The surface this nanobody covers is a patchwork of loops and helices on a probable bacterial nicotinate-nucleotide adenylyltransferase. It mixes charged side chains, serines, prolines and aromatic rings, and the binder reaches it mainly through its CDR2 and CDR3 loops. Nothing here is measured in a lab: the structures are modelled, and each outcome reflects how a prediction rates the interface.

The target: MSRAVGVLGGAFNPPHLGHLLLAQAAIESLELDEIVLVPTGIAPHKRIDPEPGAKLRLEMVGRAVADEERMRASALEVDRDGPSFAYRTLELLADELPGSDLTFVMGADVAAGLRDWRRPERVLELARIAIAERPGLAHSDVDPVLAKLGARSGAAVVEMPALDVSSSMIRERIAKGRAVRWLVPDPVADLIAEHGLYGAGSPAAPAGARSSR

The starting binder, 124 residues long: QVQLVESGGGLVQAGDSLRVSCAGSGFTFSIYAMGWFRQAPGKEREFVASIDYDGNIDYADSVRGRFTISRDNAESMMYLQMNSLKPEDTAVYYCAATRGPGEGYGYEEAYNYWGQGTQVTVSS

Backbone model:
């Protein structure tokens, strides 16, 4: 019996509740044996901007999923040079996991743009597509895109509550001195504070500059 | 019908600042990753900076600390603020866009759509 393996790519800058809920919901909805979170291998940054280096993002993901045996972080893109396109990531994973059934997991909005990806037909040769639906954007909006690219089936659906959390929202909250406790796992929040990422530990803005208490 | 139009190029003195802009139309700007590339006379086109739809930014080492990329999704604009300009920064600057997954934005191959370019000339 082949292993069912989900793949979730992203910058994970930082990883957050939305990523983890999607990964868990994918395991349940698709009956996956595991899901592999693959941070992008964007060239490492030498200083703290909104973009910590790929190795630190990999560390955050690793800490986020450390206690979940069915989830793991992959250094696949971080450890290599050259362009990092989804089809190439899937080729490398297929080589690492021969005989596995790969499913590429994403939001419906991302999948709707599949035609613009590099070698999208190759992506569909290597993996099924599974989506988390969004208000106003369902698998019925994605299936025509897949059919035009030669997919044999429509997208699988990952059932989860709608969750409107993003890495950019979290980075903004940290820069403004606001809490992220319920938006990222505690080990991730600890690493953010430890390295002063995204403006953590900056002096408070002048009185009246902060919007919420 | 994705269209990208650069503007703001010109002739400046070494040490000066200049801001170039890229206007996007015919697409939902906020869900695209954007990049700046440049091509000097007789040279290959090279990466300058990228900013994705979630605000993740990267720079070429030659411009890091001097150039700042930003985007304004409400106005469908991307900007490149270029400070401390050097004659070596003389080039045609190109805006590029893609809706692909967030990988390889430092490489031309990631981008599906390109503008016509705007000339930046830095005199010594």
């Amino acid at each position: 019996m082949s292993r069912a393996v989900g793949v979730l790519g992203g910058a994970f800058n930082p990883p957050h509740l939305g990523h983890l809920l999607l990964a868990q919901a994918a395991i349940e909805s698709l009956e996956l044996d595991e899901i592999v979170l693959v941070p992008t291998g964007i060239a490492p940054h030498k200083r703290i901007d909104p973009e910590p280096g790929a190795k630190l993002r990999l560390e955050m993901v690793g800490r986020a999923v450390a206690d979940e045996e069915r989830m793991r972080a992959s250094a696949l893109e971080v450890d290599r040079d050259g362009p990092s396109f989804a089809y190439r990531t899937l080729e490398l994973l297929a080589d690492e996991l021969p005989g596995s059934d790969l499913t590429f997991v994403m939001g419906a909005d991302v999948a709707a743009g599949l035609r613009d990806w590099r070698r999208p037909e190759r992506v569909l040769e290597l993996a099924r597509i599974a989506i988390a639906e969004r208000p106003g954007l369902a698998h019925s909006d994605v299936d025509p895109v897949l059919a035009k690219l030669g997919a044999r089936s429509g997208a699988a659906v990952v059932e989860m509550p709608a969750l409107d959390v993003s890495s950019s929202m979290i980075r903004e909250r940290i820069a403004k001195g606001r809490a992220v406790r319920w938006l990222v796992p505690d080990p991730v929040a600890d690493l953010i504070a430890e390295h002063g990422l995204y403006g953590a530990g900056s002096p408070a803005a002048p009185a009246g500059a902060r919007s919420s208490r | 019908q994705v269209q990208l139009v650069e503007s703001g190029g010109g002739l400046v003195q070494a040490g000066d600042s200049l801001r170039v802009s890229c206007a996007g139309s015919g697409f939902t700007f906020s869900i695209y990753a954007m990049g700046w590339f440049r091509q000097a006379p007789g040279k290959e086109r090279e990466f300058v900076a990228s900013i994705d739809y979630d605000g993740n930014i990267d720079y070429a080492d030659s411009v890091r600390g001097r150039f700042t990329i930003s985007r304004d999704n409400a106005e469908s604009m991307m900007y490149l603020q270029m400070n401390s300009l050097k004659p070596e920064d003389t080039a045609v600057y190109y805006c590029a866009a893609t809706r692909g997954p967030g990988e390889g934005y430092g490489y031309e191959e990631a981008y599906n759509y390109w503008g016509q370019g705007t000339q930046v000339t830095v005199s010594s």

Numbering runs sequentially along each chain, with no antibody scheme. Every round edits the best design so far, which at first is the starting binder.

## Round 1: R99W

The binder's R99, in CDR3, hydrogen bonds to the backbone of target D109 and rests against A112 and G113. Which is predicted to bind more tightly, the R99W variant or the starting design?

The starting design, by a wide margin. The variant has no reliable pose from which to read contacts. A rigid indole may be unable to reproduce arginine's long reach to the backbone in this arrangement.

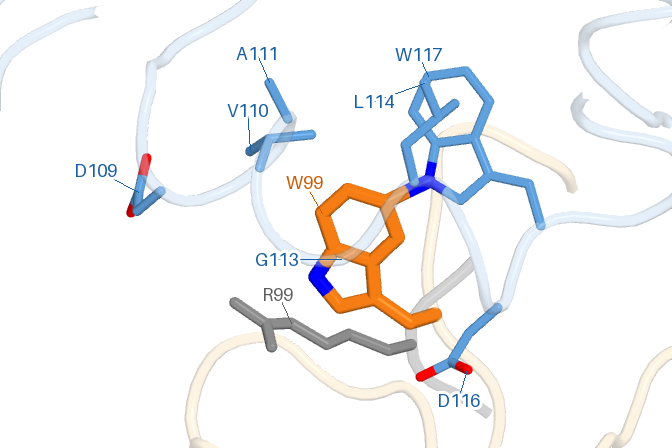
R99W near target D109, G113 and D116, with the old side chain gray, the new one orange and target residues blue. Each close-up shows one of several predicted models, with close polar atoms joined by dashes; only those that persist from model to model count as bonds in the text.

## Round 2: N56R

In CDR2, N56 hydrogen bonds to target N13. If the binder acquires N56R, which way does predicted binding move?

Sharply downward, and the model cannot place the variant with confidence. Arginine can donate hydrogen bonds too, but it is probably too long for a spot that suits a short, neutral amide.

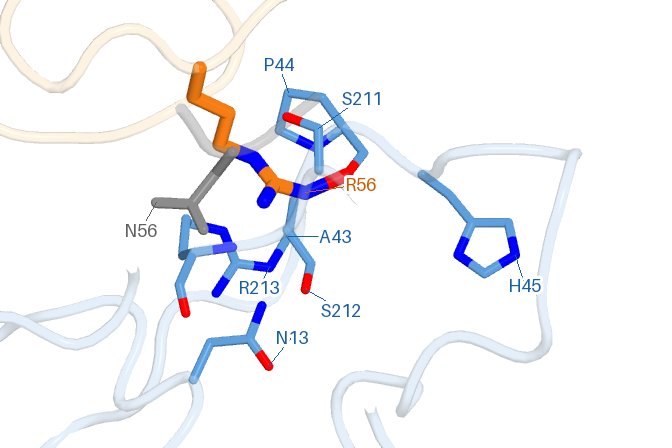
N56R beside target N13, P44 and H45.

## Round 3: A110L

The binder's A110, in CDR3, sits against the ring of target F85. Is A110L an upgrade?

No, it is a predicted downgrade, with an uncertain pose. Leucine often pairs well with phenylalanine, so the likely problem is space: alanine's methyl group may already fill the gap.

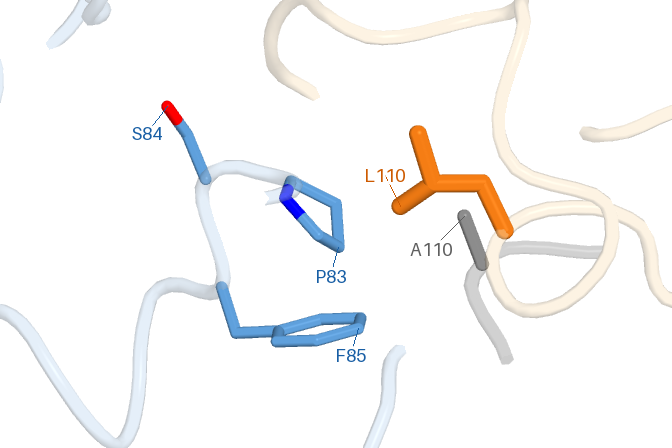
A110L next to target P83, S84 and F85.

## Round 4: Y113R

Y113, at the end of CDR3, lies against target D116 and hydrogen bonds to it. Suppose Y113R is introduced. What happens to binding?

It is expected to weaken greatly, and no dependable pose emerges. Arginine beside aspartate suggests a salt bridge, but tyrosine's ring may be needed to position the hydrogen bond or support the loop.

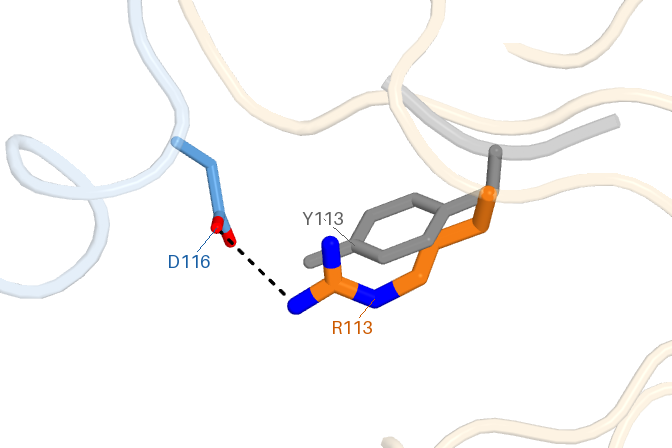
Y113R facing target D116.

## Round 5: D54P

The binder's D54, in CDR2, nestles against target S167 and hydrogen bonds to the backbone of S168, while its own backbone bonds to R171. In which direction does D54P shift predicted binding?

Steeply down, with no trustworthy pose. Proline removes the carboxylate and restricts the backbone, and either change could upset this polar network.

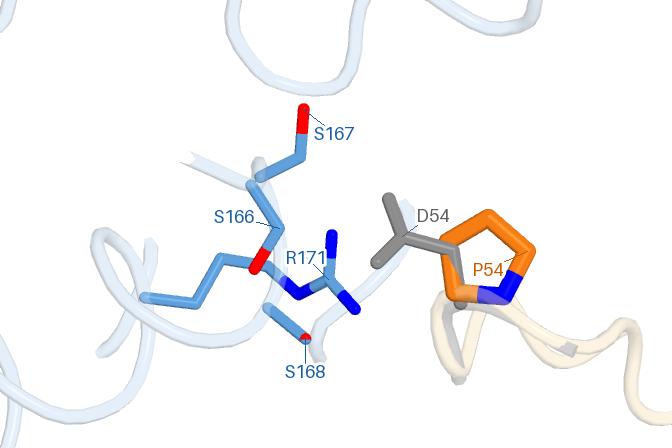
D54P by target S167, S168 and R171, with the variant laid onto the earlier design's pose.

## Round 6: D54E+G55P+N112T

D54 meets target S167, S168 and R171, and its neighbour G55 only grazes P50 and R171. In CDR3, N112 rests on target D116 and bonds to its backbone. How does D54E+G55P+N112T affect the bound state?

It is strongly destabilised in the model, and the pose is unresolved. Proline may distort the CDR2 turn, and threonine may fall short of the target backbone, but the edits cannot be judged separately here.

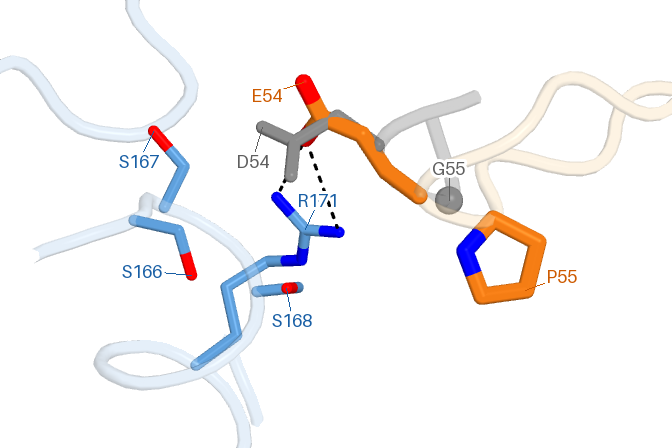
D54E and G55P near target S167, S168 and R171.

## Round 7: Y32F+G104A+Y113A

Y32, in CDR1, brushes target D116, and G104, in CDR3, brushes S84. Y113 supplies its hydrogen bond to D116. Which should bind more tightly, Y32F+G104A+Y113A or the best design so far?

The best design so far, according to the prediction, and the variant's placement is unclear. Losing the tyrosine hydroxyls near D116 is a plausible cause, consistent with round 4, though the methyl added at 104 could also contribute.

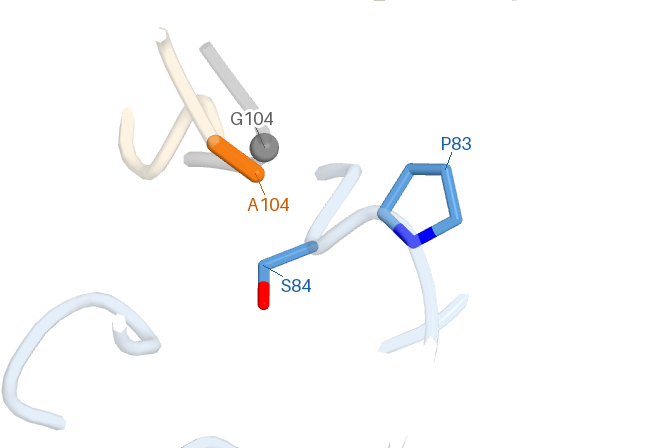
G104A beside target P83 and S84.

## Round 8: D54E

This round changes only D54, the binder's link to target S167, S168 and R171. With D54E, where does predicted binding go?

Probably nowhere; it stays about level, and the edit is not kept. E54 retains the backbone bond to R171 but loses the serine contacts, so the acidic charge and backbone geometry may matter more than exact length. The drop in round 6 therefore probably involves G55P, N112T or the combination.

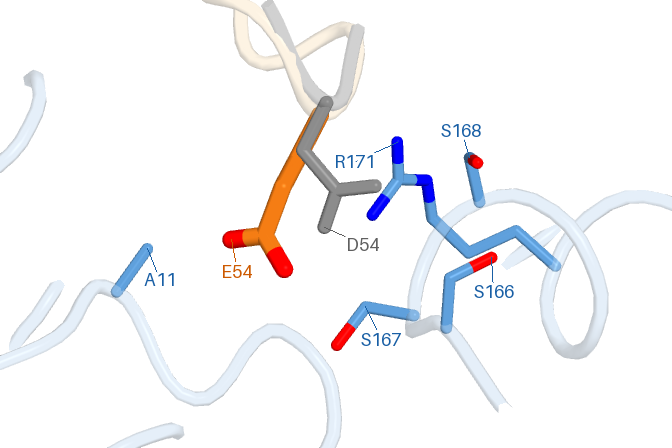
D54E among target S166, S167, S168 and R171.

## Round 9: G104E

The binder's G104 makes only glancing contact with target S84. Does G104E count as an upgrade?

No, the prediction is a large downgrade, without a credible pose. So faint a contact explains little. Glycine may allow a CDR3 bend, or a close approach, that a side chain would obstruct.

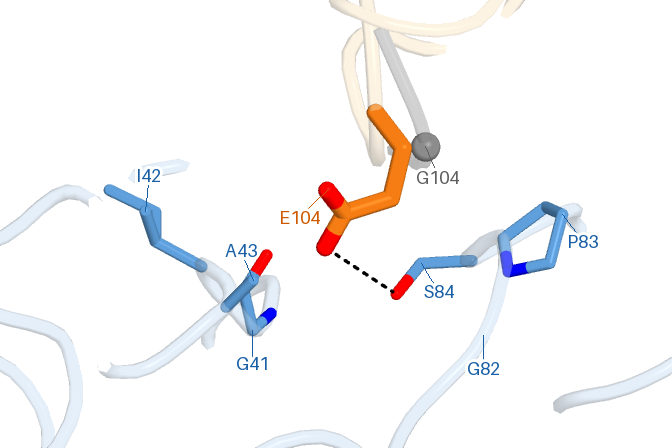
G104E near target G82, P83 and S84.

## Round 10: Y107K

Y107, in CDR3, lies across target G82 and P83. What would happen to binding with Y107K?

It is predicted to weaken, and the model settles on no firm pose. Glycine and proline offer a good resting place for an aromatic ring, which a thin, charged lysine probably cannot cover as well.

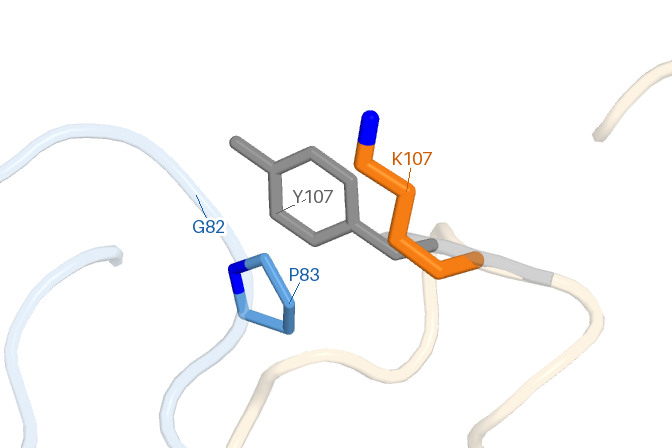
Y107K against target G82 and P83.

## Round 11: I57N

The binder's I57, in CDR2, just reaches target P50. What direction of change is expected for I57N?

Downward: predicted binding deteriorates and the pose becomes doubtful. That light touch hardly accounts for it. Isoleucine favors extended backbone shapes, so it may help hold CDR2 in position.

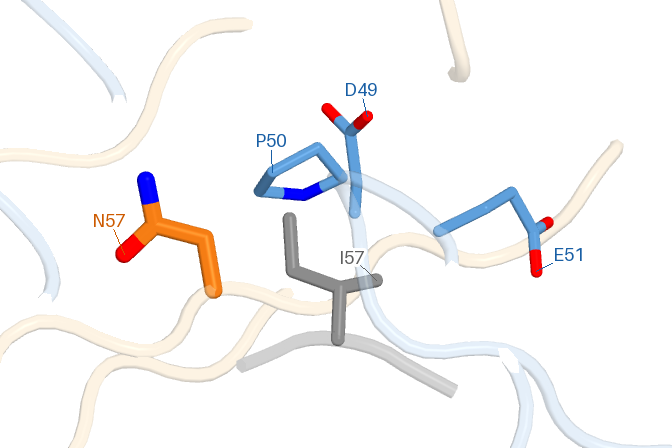
I57N near target D49, P50 and E51.

## Round 12: N112F

The binder's N112 leans on target D116 and hydrogen bonds to its backbone. What is the impact of N112F on the bound state?

The model has it heavily destabilised, with no convincing pose. Phenylalanine's side chain cannot make that bond, and it brings a bulky nonpolar ring to a charged patch, which likely makes it a poor fit.

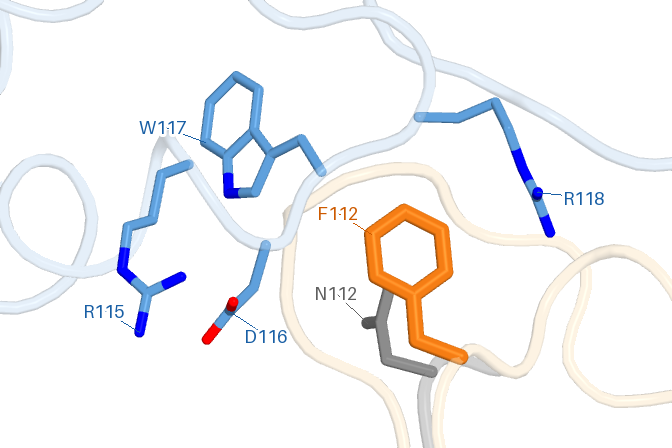
N112F beside target R115, D116 and R118.

## Round 13: D54I+D58A+E103R

Besides D54 at the target's serines, this round alters D58 in CDR2, which touches target H45, and E103 in CDR3, which sits against T40, S84 and F85. Which is the tighter predicted binder, D54I+D58A+E103R or the best design so far?

The best design so far, by a long way. The variant cannot be placed reliably. Removing these acids and adding a base may be costly on a surface bearing several arginines, but no single edit can be blamed.

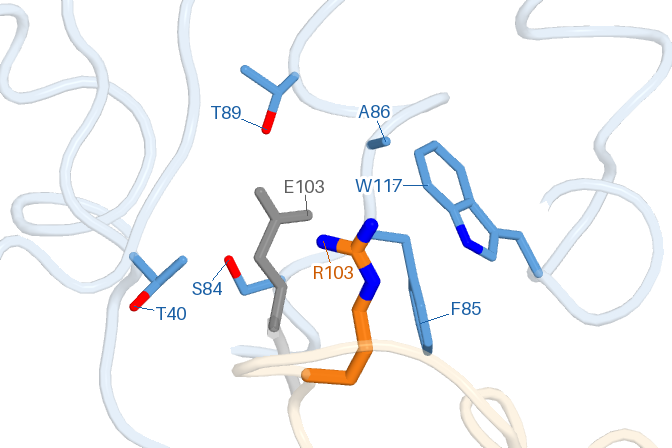
E103R near target T40, S84 and F85.

## Round 14: G55R

G55, in CDR2, has only marginal contact with target P50 and R171. If the binder takes on G55R, which way does predicted binding move?

Upward, and this variant becomes the best design so far. R55 merely skims target S168 and R171. Elsewhere, the binder's framework R64 comes close to target R47, a like-charge pairing that would normally be unfavorable. These contacts do not explain the gain, though replacing glycine might steady the loop.

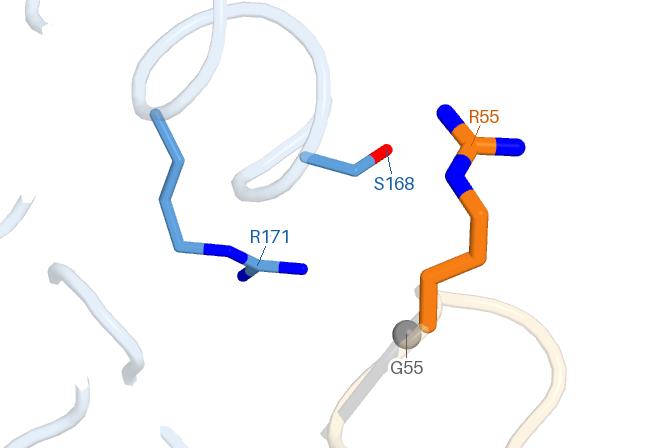
G55R near target S168 and R171.

## Round 15: R99W

The binder now carries G55R, and R99 still bonds to the backbone of target D109 while resting on A112 and G113. Is R99W an upgrade in this setting?

No, it is a predicted downgrade, so R99 stays. This time there is a pose to inspect: W99 lies against target A112, G113 and D116, without the bond to D109. Binder Y32, D54 and E103 gain hydrogen bonds to target D116, S167 and S84 respectively, while D58 leaves H45. Those gains apparently fail to offset the losses at this location.

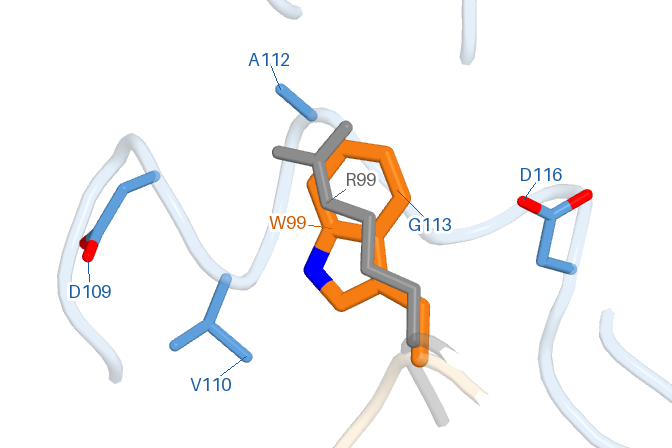
R99W among target D109, A112, G113 and D116.

## Round 16: D58Y

The binder's D58 rests against target H45. Suppose D58Y is added to the G55R design. What happens to binding?

It is expected to improve, and the edit is carried forward. Y58 settles against target I42 and I48, nonpolar partners that probably suit a ring better than a carboxylate. Binder E103 also gains a hydrogen bond to target T40, although binder F47 and Y107 lose touch with target H45 and P44 respectively.

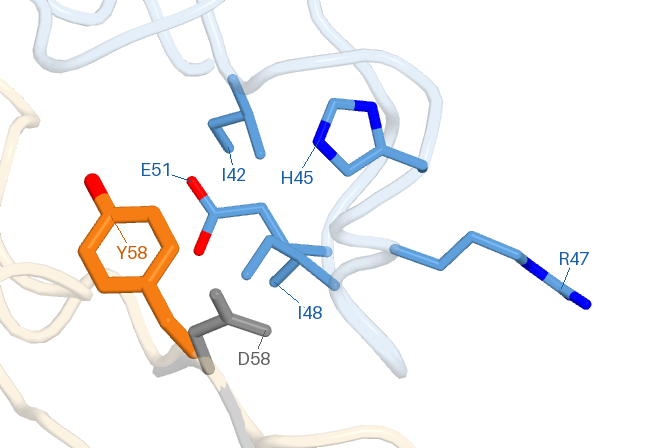
D58Y near target I42, H45 and I48.

## Round 17: Y32H+R99W+Y105A

In the G55R+D58Y design, Y32 grazes target D116, R99 bonds to the D109 backbone and touches G113, and Y105 in CDR3 has no consistent partner. In which direction does Y32H+R99W+Y105A move predicted binding?

Upward, and all three edits are kept. The pose shifts: H32 rests on target D116, A105 meets A43, and W99 now sits against F85, W117 and R118. Binder G100 forms a backbone-to-backbone bond with target D116, P101 reaches V110, and D54 bonds to S167. Meanwhile, binder N112 lets go of D116, and E109 leaves F85.

Tryptophan plausibly suits these aromatic neighbours better than its site in round 15. The other edits, including the earlier D58Y, may enable the move, but none can be given sole credit.

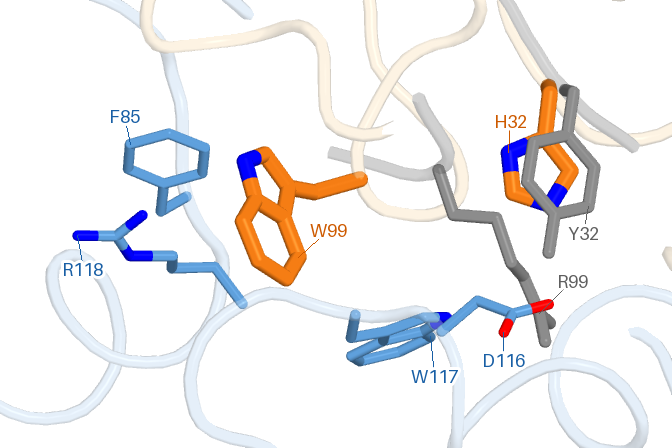
R99W and Y32H with target F85, D116, W117 and R118, the old binder laid onto the new pose.

## What the target wants

The overall best design carries Y32H+G55R+D58Y+R99W+Y105A. Its predicted binding is far better than the start's, although its interface is modelled with only moderate confidence.

Its sequence: QVQLVESGGGLVQAGDSLRVSCAGSGFTFSIHAMGWFRQAPGKEREFVASIDYDRNIYYADSVRGRFTISRDNAESMMYLQMNSLKPEDTAVYYCAATWGPGEGAGYEEAYNYWGQGTQVTVSS

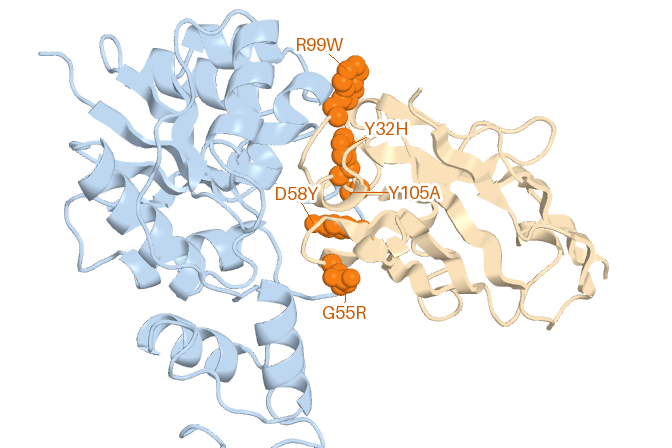
The whole final complex, with the target pale blue, the binder pale orange and side chains that differ from the start as orange spheres.

In CDR2, the predictions favor polar side chains followed by nonpolar ones. An acid at binder position 54 suits target S167, S168 and R171, with aspartate and glutamate faring alike. A short amide at 56 bonds to target N13 and R171. Arginine at 55 helps for unclear reasons, isoleucine is preferred to asparagine at 57, and tyrosine at 58 ends up covering target A43 and I48.

In CDR3, they favor rings at 107, over target G82 and P83, and at 113, where tyrosine bonds to D116. Binder P101 rests on target V110 and W117, and E103 bonds to T40, though neither is tested alone. Position 99 depends on context: arginine does better facing target D109 and G113, while tryptophan succeeds only in the combination that brings it to F85 and W117.

The predictions argue against proline at binder position 54, long basic side chains at 56, 107 and 113, and added bulk at 104, 110 and 112. A faint contact does not make a position free to change, and an opposite charge nearby is not reason enough to replace a ring that already fits.